# Reading an antibody interface on Cas2

Target, the CRISPR-associated protein Cas2 from Bacteroidota: MTIYTISYDLSNPGRDYDSLSNAIKSYGNWWHQSGSVWIIASINTNSASIRDYLKQFIDSNDKLFVAKLHGEWAGYGFTKEEYDWMKSKKW

Starting antibody Fv: VH: QVQLVESGGGLVKPGGSLRLSCAASGFTISDHYMSWVRQAPGKGLEWVGRIQSKAAGGTTDYAAPVKGRFTFSRDDSKNTLYLQMSSLKTEDTALYYCTTKLGAYTGVEKELSYWGQGTLVTVSS VL: DIQMTQSPSSLSASVGDRVTITCRASQSIYRLLNWYQQKPGKAPKFLIYAASILGGGVPSRFRGSGSGTDFTLTISSLQPEDFATYYCQQTVRVPRTFGQGTKVEIK

A model of the two together, with the target as the first chain:
Amino acid sequence: MTIYTISYDLSNPGRDYDSLSNAIKSYGNWWHQSGSVWIIASINTNSASIRDYLKQFIDSNDKLFVAKLHGEWAGYGFTKEEYDWMKSKKW
Amino acid sequence: QVQLVESGGGLVKPGGSLRLSCAASGFTISDHYMSWVRQAPGKGLEWVGRIQSKAAGGTTDYAAPVKGRFTFSRDDSKNTLYLQMSSLKTEDTALYYCTTKLGAYTGVEKELSYWGQGTLVTVSS
Amino acid sequence: DIQMTQSPSSLSASVGDRVTITCRASQSIYRLLNWYQQKPGKAPKFLIYAASILGGGVPSRFRGSGSGTDFTLTISSLQPEDFATYYCQQTVRVPRTFGQGTKVEIK
């Protein structure tokens, strides 16, 4: 199982954010870390495949970044449930 | 406790107007995607429209049969969603629900759907 | 708009039966499909998102599957409380269209 961060910058206020959220949630193992940042855990995929899938839910002027995480992390101000989700990931 | 309570339904003549309210408690409506769904007597569910969270720009979308006649708005100070209906037609007769999904920062926290009890709109001459 | 077609429109079954309901989209919706249960006089209850992921408090006898255009909801062993009308809804784009519903009745 591999852990990815997904971040985006959607430039149009009329953009359907919920469709993009639904697409990210369809990976099944997700953390909506902040408004435009998600962490997902998935198998049999890579950053380019995730980007190519999710870009179908954004416009050509939007920004989307997907990166694989390598295990070291630190956070501040999250809930216990959010920390527990991240702590439960086997790297 | 999360609760949604619709009100403002009633009998109205074709061409008339009506404003429905959805009062929310237990969460802040401006933080969430909110929808209206209607159900004509004895019929299936029909998506009416949605309003995005304030962070997502608060934008609205409507189903084609109601576009141009229905308008959503929020009053954050009252934690209330409104559906302004105008130029009502007999085919708008339905029980109107407001709805949202809450409770998940992560996929392990199971999402829960919240619906009001519905408010009935009858459009008839 | 994406049309959602359910089949059958109704079915009769007994407690303990395996029940399968299908939902077809007029174009690919990937896995972005919800299922809802509605009993008479009650608001709909959320069952499944993303085709197969159970909502909170939903019994494990409910299972969703499918991707693209063809989806199924399966109840592995029908219980008395499962007699209801079931709706699919696509969540890939607005308008978030529903299927016409499938009524599951006691035989």

The site includes a target loop (P13 to D16), a strand (N29 to Q33), and helical residues such as N22, K25, Y53, F57, E82 and W85. Heavy CDR-H3 runs alongside the strand, CDR-H2 meets the loop, and the light chain covers the helices around N22 and F57.

Binder residues are labelled heavy or light and numbered sequentially along each chain; unlabelled residues are the target's. All structures and binding effects here are computed, not measured. Each mutant is built on and compared with the incumbent, the best design so far.

## 1. Light 50

Q: What does light A50Y do in CDR-L2?

A: It is predicted to impair binding, and the starting design stays the incumbent. Alanine rests against S26, while tyrosine also reaches N22 and K25. However, neighboring light Y49 loses its contact with K25 and its hydrogen bond to W30, suggesting that the ring crowds out an existing partner.

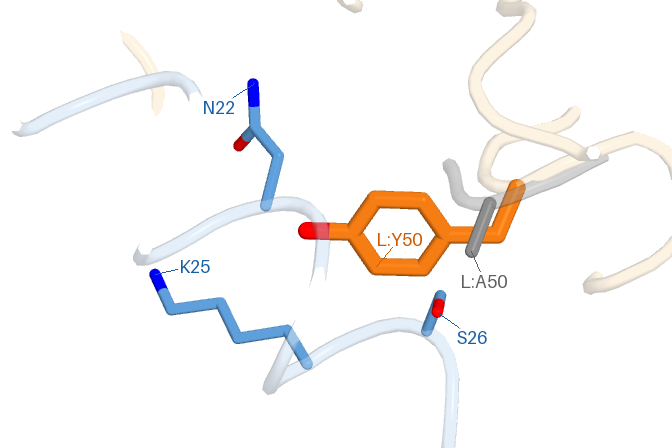
Light A50Y beside N22, K25 and S26, with the old side chain gray, the new one orange and target residues blue. Here and below, any dashes link polar atoms that lie close in one sampled model; the text goes by what most predictions agree on, which may be fewer bonds.

## 2. Heavy 105 and 107

Q: How does CDR-H3 fare with heavy Y105K and heavy G107S?

A: The mutant ranks better and becomes the incumbent. Both positions keep their backbone pairing with the target strand. Lysine adds a hydrogen bond to the H32 backbone and places a positive charge by acidic E82. Serine nestles against N29 and W30, adding hydrogen bonds to the W30 backbone and W85. Either edit could account for the gain.

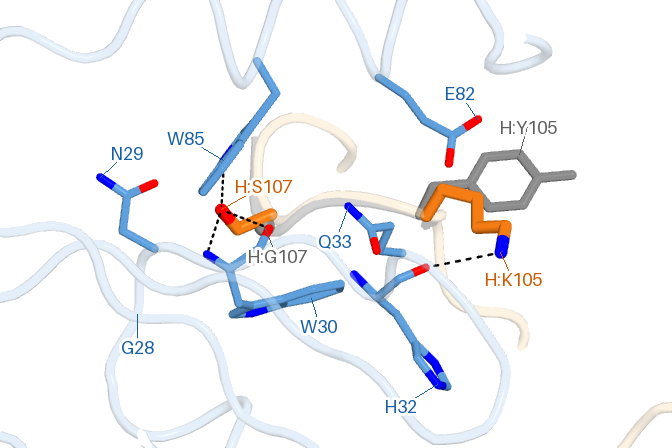
Heavy Y105K and G107S with N29, W30, H32, E82 and W85.

## 3. Light 30

Q: What follows from light W30 replacing tyrosine in CDR-L1, the edit Y30W?

A: The ranking is essentially unchanged, so the edit is not kept. Tryptophan lies against Y53, Q56 and F57 but lacks tyrosine's hydrogen bond to Q56. This largely aromatic patch seems to accept either ring.

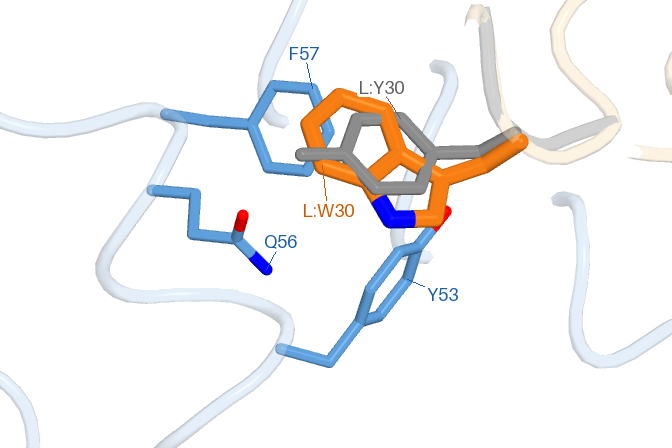
Light Y30W against Y53, Q56 and F57.

## 4. Light 32

Q: What is the effect of light L32K in CDR-L1?

A: It is predicted to impair binding severely and is dropped. Leucine sits against N22, A23 and F57. The mutant cannot be placed reliably on the target, so its contacts are unknown. A plausible cause is the cost of burying a charge beside nonpolar A23 and F57.

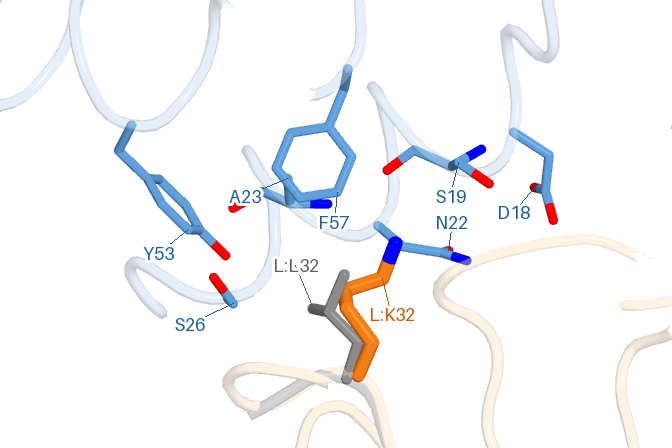
Light L32K laid onto the earlier design's pose, near N22, A23 and F57.

## 5. Heavy 109 and light 32

Q: What happens when heavy E109Q in CDR-H3 accompanies light L32A?

A: This mutant ranks far worse, and the incumbent stands. Glutamine removes a negative charge near E81 and hydrogen-bonds to the G28 and W30 backbone, while heavy T106 loses hold of E81. Alanine gives up leucine's contacts with N22, A23 and F57. The vacated space may be costly, but so may the rearranged CDR-H3.

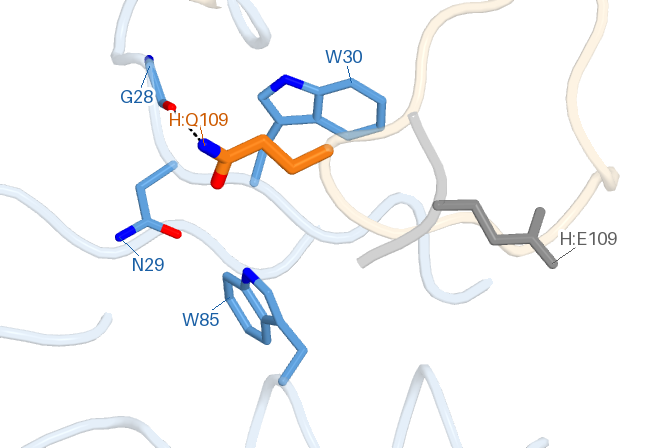
Heavy E109Q near G28, N29, W30 and W85, with the old binder laid onto the new pose.

## 6. Heavy 52 and 105

Q: How do heavy Q52K in CDR-H2 and heavy K105Y compare with the incumbent?

A: Together they are predicted to impair binding, and neither is kept. Glutamine bonds to the R15 and Y17 backbone, whereas lysine bonds to that of G14 and R15. At heavy 105, tyrosine retains the backbone pairing but loses the extra bond to H32 and the charge near E82. The two effects cannot be separated.

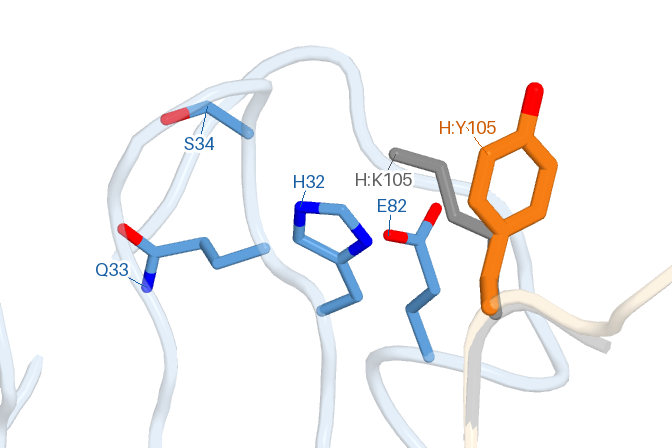
Heavy K105Y beside H32, Q33, S34 and E82.

## 7. Heavy 50 and light 49

Q: What comes of heavy R50K in CDR-H2 with the framework edit light Y49L?

A: The mutant ranks about level, leaving the incumbent in place. Lysine preserves arginine's salt bridge to D16, so either positive side chain may serve. Leucine loses tyrosine's contact with K25, and heavy Q52 loses its bonds to the target loop, yet these losses bring no evident net penalty.

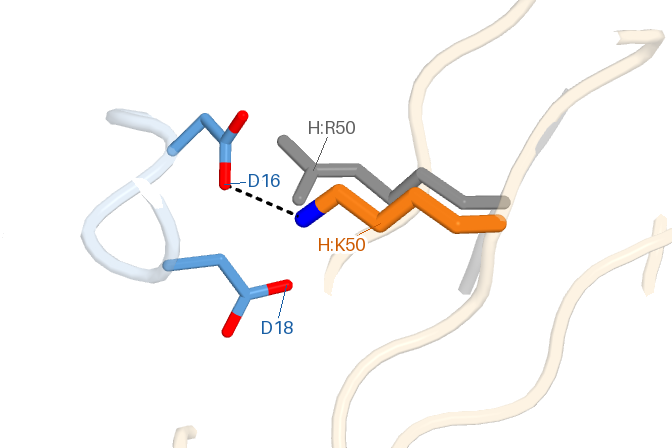
Heavy R50K with D16 and D18.

## 8. Heavy 103 and light 91

Q: What do heavy G103T in CDR-H3 and light T91I in CDR-L3 do?

A: They are predicted to improve binding, and both enter the incumbent. Isoleucine keeps threonine's backbone hydrogen bond to N22 and also presses against that residue. Heavy 103 makes no lasting target contact before or after, though threonine could stiffen the loop. The closer fit at N22 is a possible explanation, untested on its own.

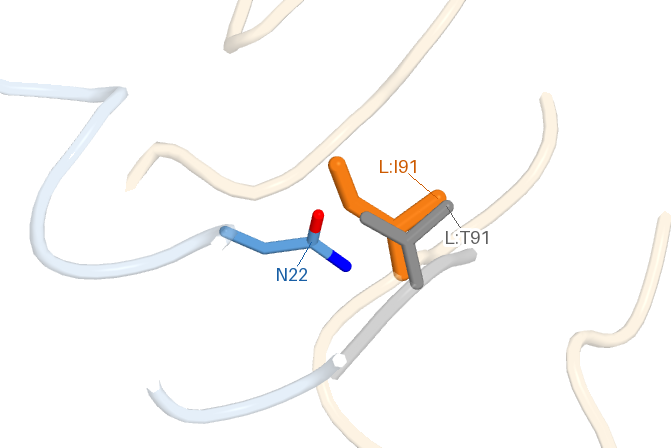
Light T91I next to N22.

## 9. Heavy 33 and light 31

Q: How does the design respond to heavy Y33H in CDR-H1 and light R31N in CDR-L1?

A: Predicted binding hardly changes, and the incumbent is retained. Histidine lies against D18 as tyrosine did. Arginine has no persistent contact in the incumbent, and asparagine only grazes S26 and Y53. Both positions appear to have some latitude.

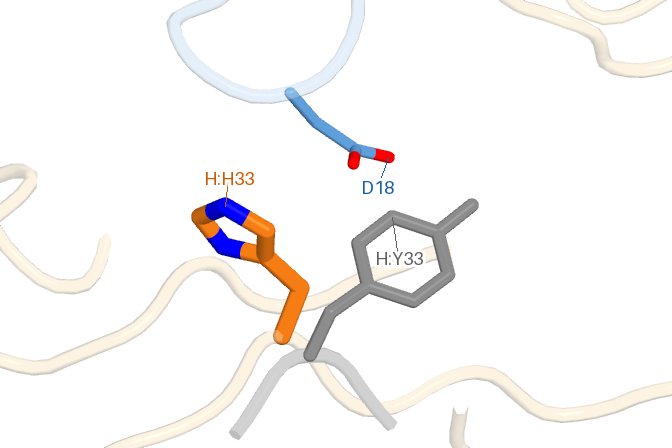
Heavy Y33H beside D18.

## 10. Heavy 105 and light 91

Q: What is the result of combining heavy K105Y with light I91T?

A: The mutant ranks worse and is set aside. Both edits restore starting residues. The backbone bonds persist, but tyrosine gives up lysine's additional bond to H32, and threonine gives up isoleucine's snug contact with N22. Light Y49 gains a hydrogen bond to W30, apparently too little to compensate.

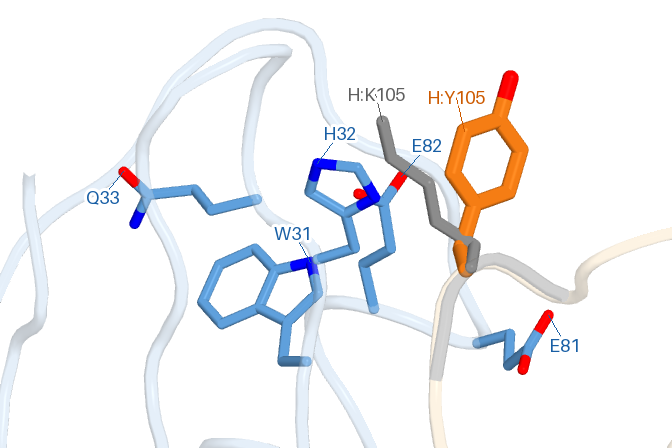
Heavy K105Y with W31, H32, Q33, E81 and E82.

## 11. Heavy 107 and light 32

Q: How do heavy S107L and light L32M fare together?

A: The pair is predicted to impair binding greatly and is discarded. Methionine keeps the light chain's contacts with N22, A23 and F57. Leucine at heavy 107 merely brushes W30 and W31, losing all of serine's hydrogen bonds, and heavy K105 loses its extra bond to H32. This points to bulk disturbing the strand pairing, although methionine may contribute.

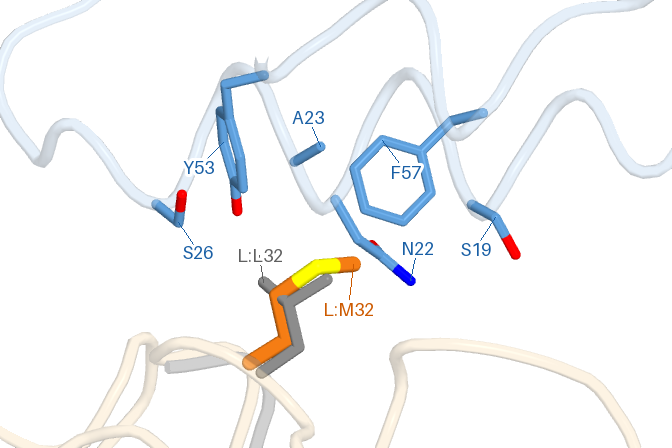
Light L32M among N22, A23, S26, Y53 and F57.

## 12. Heavy 107

Q: What does heavy S107P do alone?

A: It ranks worse, so serine stays. Proline still contacts N29 and W30, but the hydrogen bonds to W30 and W85 disappear, and heavy T106 slips away from E81 and E82. Proline has neither a backbone NH nor a hydroxyl, which suggests that hydrogen bonding matters here beyond simply filling the space.

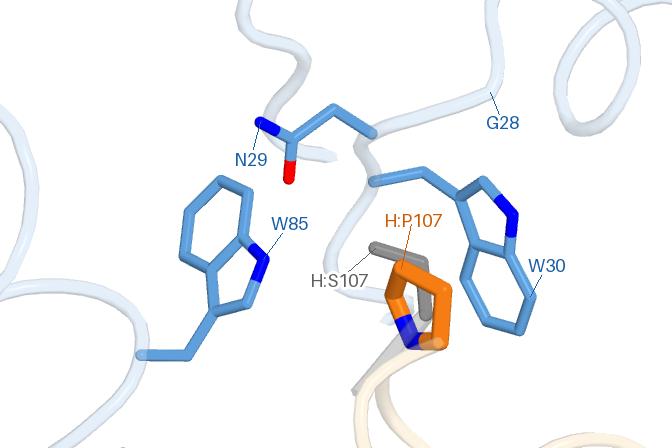
Heavy S107P with G28, N29, W30 and W85.

## 13. Heavy 111 and light 30

Q: What follows from heavy E111L in CDR-H3 and light Y30K?

A: Binding is predicted to be impaired, and the incumbent holds. Leucine loses glutamate's salt bridge to K25 and its contact with W30. At light 30, lysine reaches Y53 but loses tyrosine's contacts with Q56 and F57. Either the missing charge pair or the missing ring could be responsible.

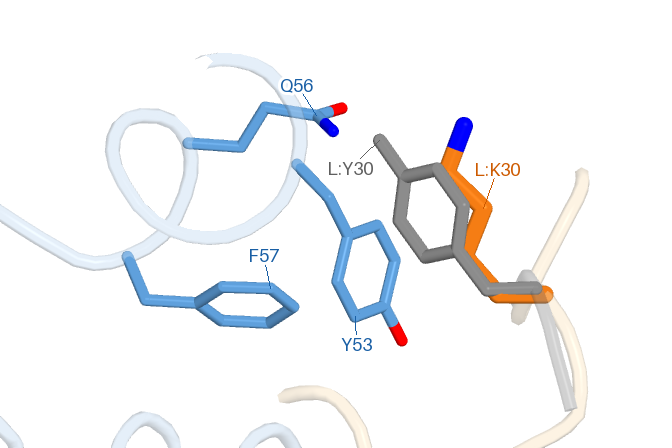
Light Y30K near Y53, Q56 and F57.

## 14. Light 31 and 32

Q: What happens to CDR-L1 with light R31Y and light L32G?

A: The mutant ranks far worse and is not carried forward. Tyrosine finds Y53 where arginine had no stable partner, but glycine only skims N22, abandoning A23 and F57. Heavy Y33 and heavy Q52 also lose target contacts. Removing the leucine may unseat the Fv more widely, though the tyrosine's share is unknown.

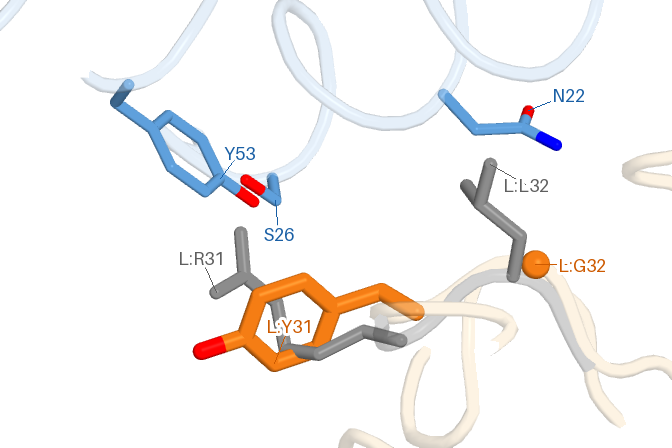
Light L32G and R31Y near N22, S26 and Y53, with the old binder laid onto the new pose.

## 15. Heavy 105 and 106

Q: What is the effect of heavy K105S with heavy T106I?

A: These edits are predicted to impair binding, so the incumbent remains. Serine hydrogen-bonds to E82 but lacks lysine's charge and extra bond to H32. Isoleucine touches W31, E81, E82 and W85 as threonine did, without its hydrogen bonds to E81. This acidic patch seems to need polar partners as well as a matching shape.

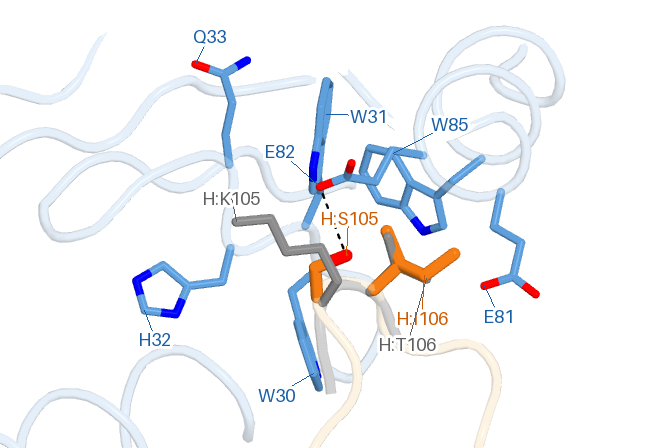
Heavy K105S and T106I with W31, H32, E81, E82 and W85.

## 16. Heavy 108

Q: How does heavy V108D in CDR-H3 compare?

A: It ranks better and joins the incumbent. Valine and aspartate both make only glancing contact with W85. Nearby, heavy E109 regains contact with E81, while heavy T106 loses its backbone bond to that residue. The contacts do not explain the gain.

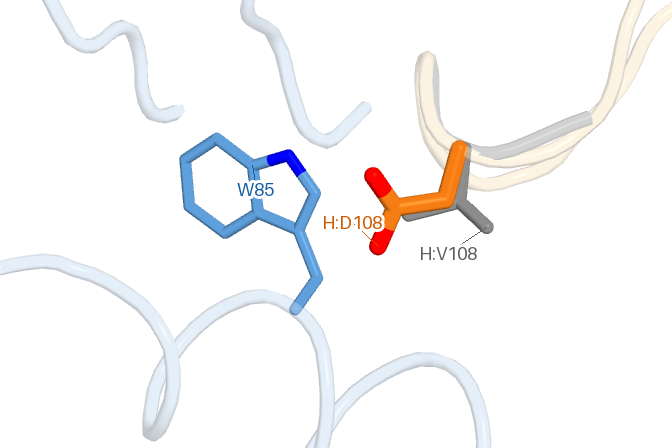
Heavy V108D near W85.

## 17. Heavy 106 and 107

Q: What comes of heavy T106K with heavy S107F?

A: The mutant ranks far worse, and neither edit is kept. CDR-H3 slides by one residue along the target strand. Heavy K106 takes over the H32 pairing from heavy K105, heavy F107 occupies threonine's place among W31, E81, E82 and W85, and heavy D108 inherits serine's bonds to W30 and W85. The larger side chains probably cannot fit the original alignment.

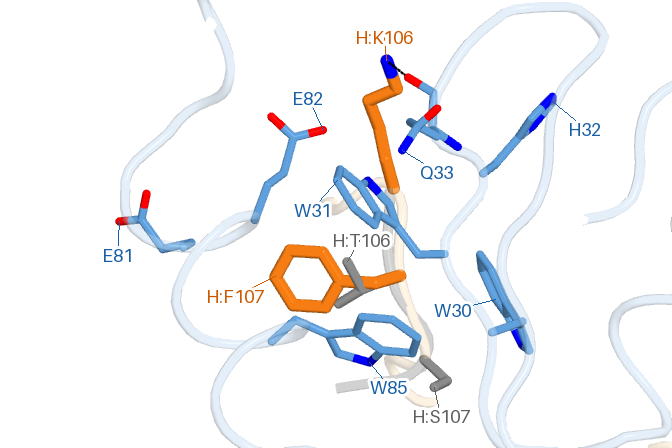
Heavy T106K and S107F with W30, W31, H32, Q33, E81, E82 and W85.

## The resulting design

The best design overall is mutant 16, carrying heavy G103T, Y105K, G107S and V108D with light T91I. It ranks far better than the start, and its interface is predicted with confidence.

Final sequence: VH: QVQLVESGGGLVKPGGSLRLSCAASGFTISDHYMSWVRQAPGKGLEWVGRIQSKAAGGTTDYAAPVKGRFTFSRDDSKNTLYLQMSSLKTEDTALYYCTTKLTAKTSDEKELSYWGQGTLVTVSS VL: DIQMTQSPSSLSASVGDRVTITCRASQSIYRLLNWYQQKPGKAPKFLIYAASILGGGVPSRFRGSGSGTDFTLTISSLQPEDFATYYCQQIVRVPRTFGQGTKVEIK

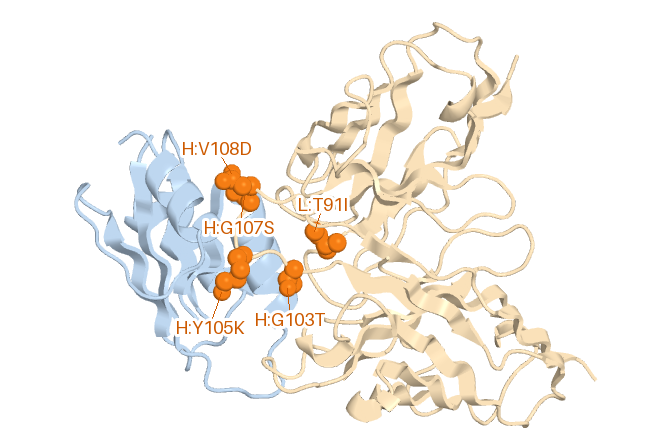
The whole final complex, with the target pale blue, the binder pale orange and side chains that differ from the start as orange spheres.

## What this target wants

The predictions favor a CDR-H3 that pairs backbone to backbone with W30 and H32. The preferred residues are lysine at heavy 105, which forms a salt bridge with E82 in the final model, threonine at heavy 106 to bond with E81, and a small, hydrogen-bonding serine at heavy 107. Support for the first two comes only from paired edits. Aspartate is favored over valine at heavy 108 for reasons that remain unclear.

On the light chain, the models favor leucine at light 32 against A23 and F57, an aromatic ring at light 30, a small residue at light 50 and, tentatively, isoleucine at light 91. Complementary charges complete the interface: heavy R50 and light R96 (never varied) face D16 and D18, and heavy E111 faces K25.

The predictions argue against lysine at light 32, proline at heavy 107 and tyrosine at light 50. Shrinking light 32 or adding bulk at heavy 107 also looks costly, although those edits always came with a second one.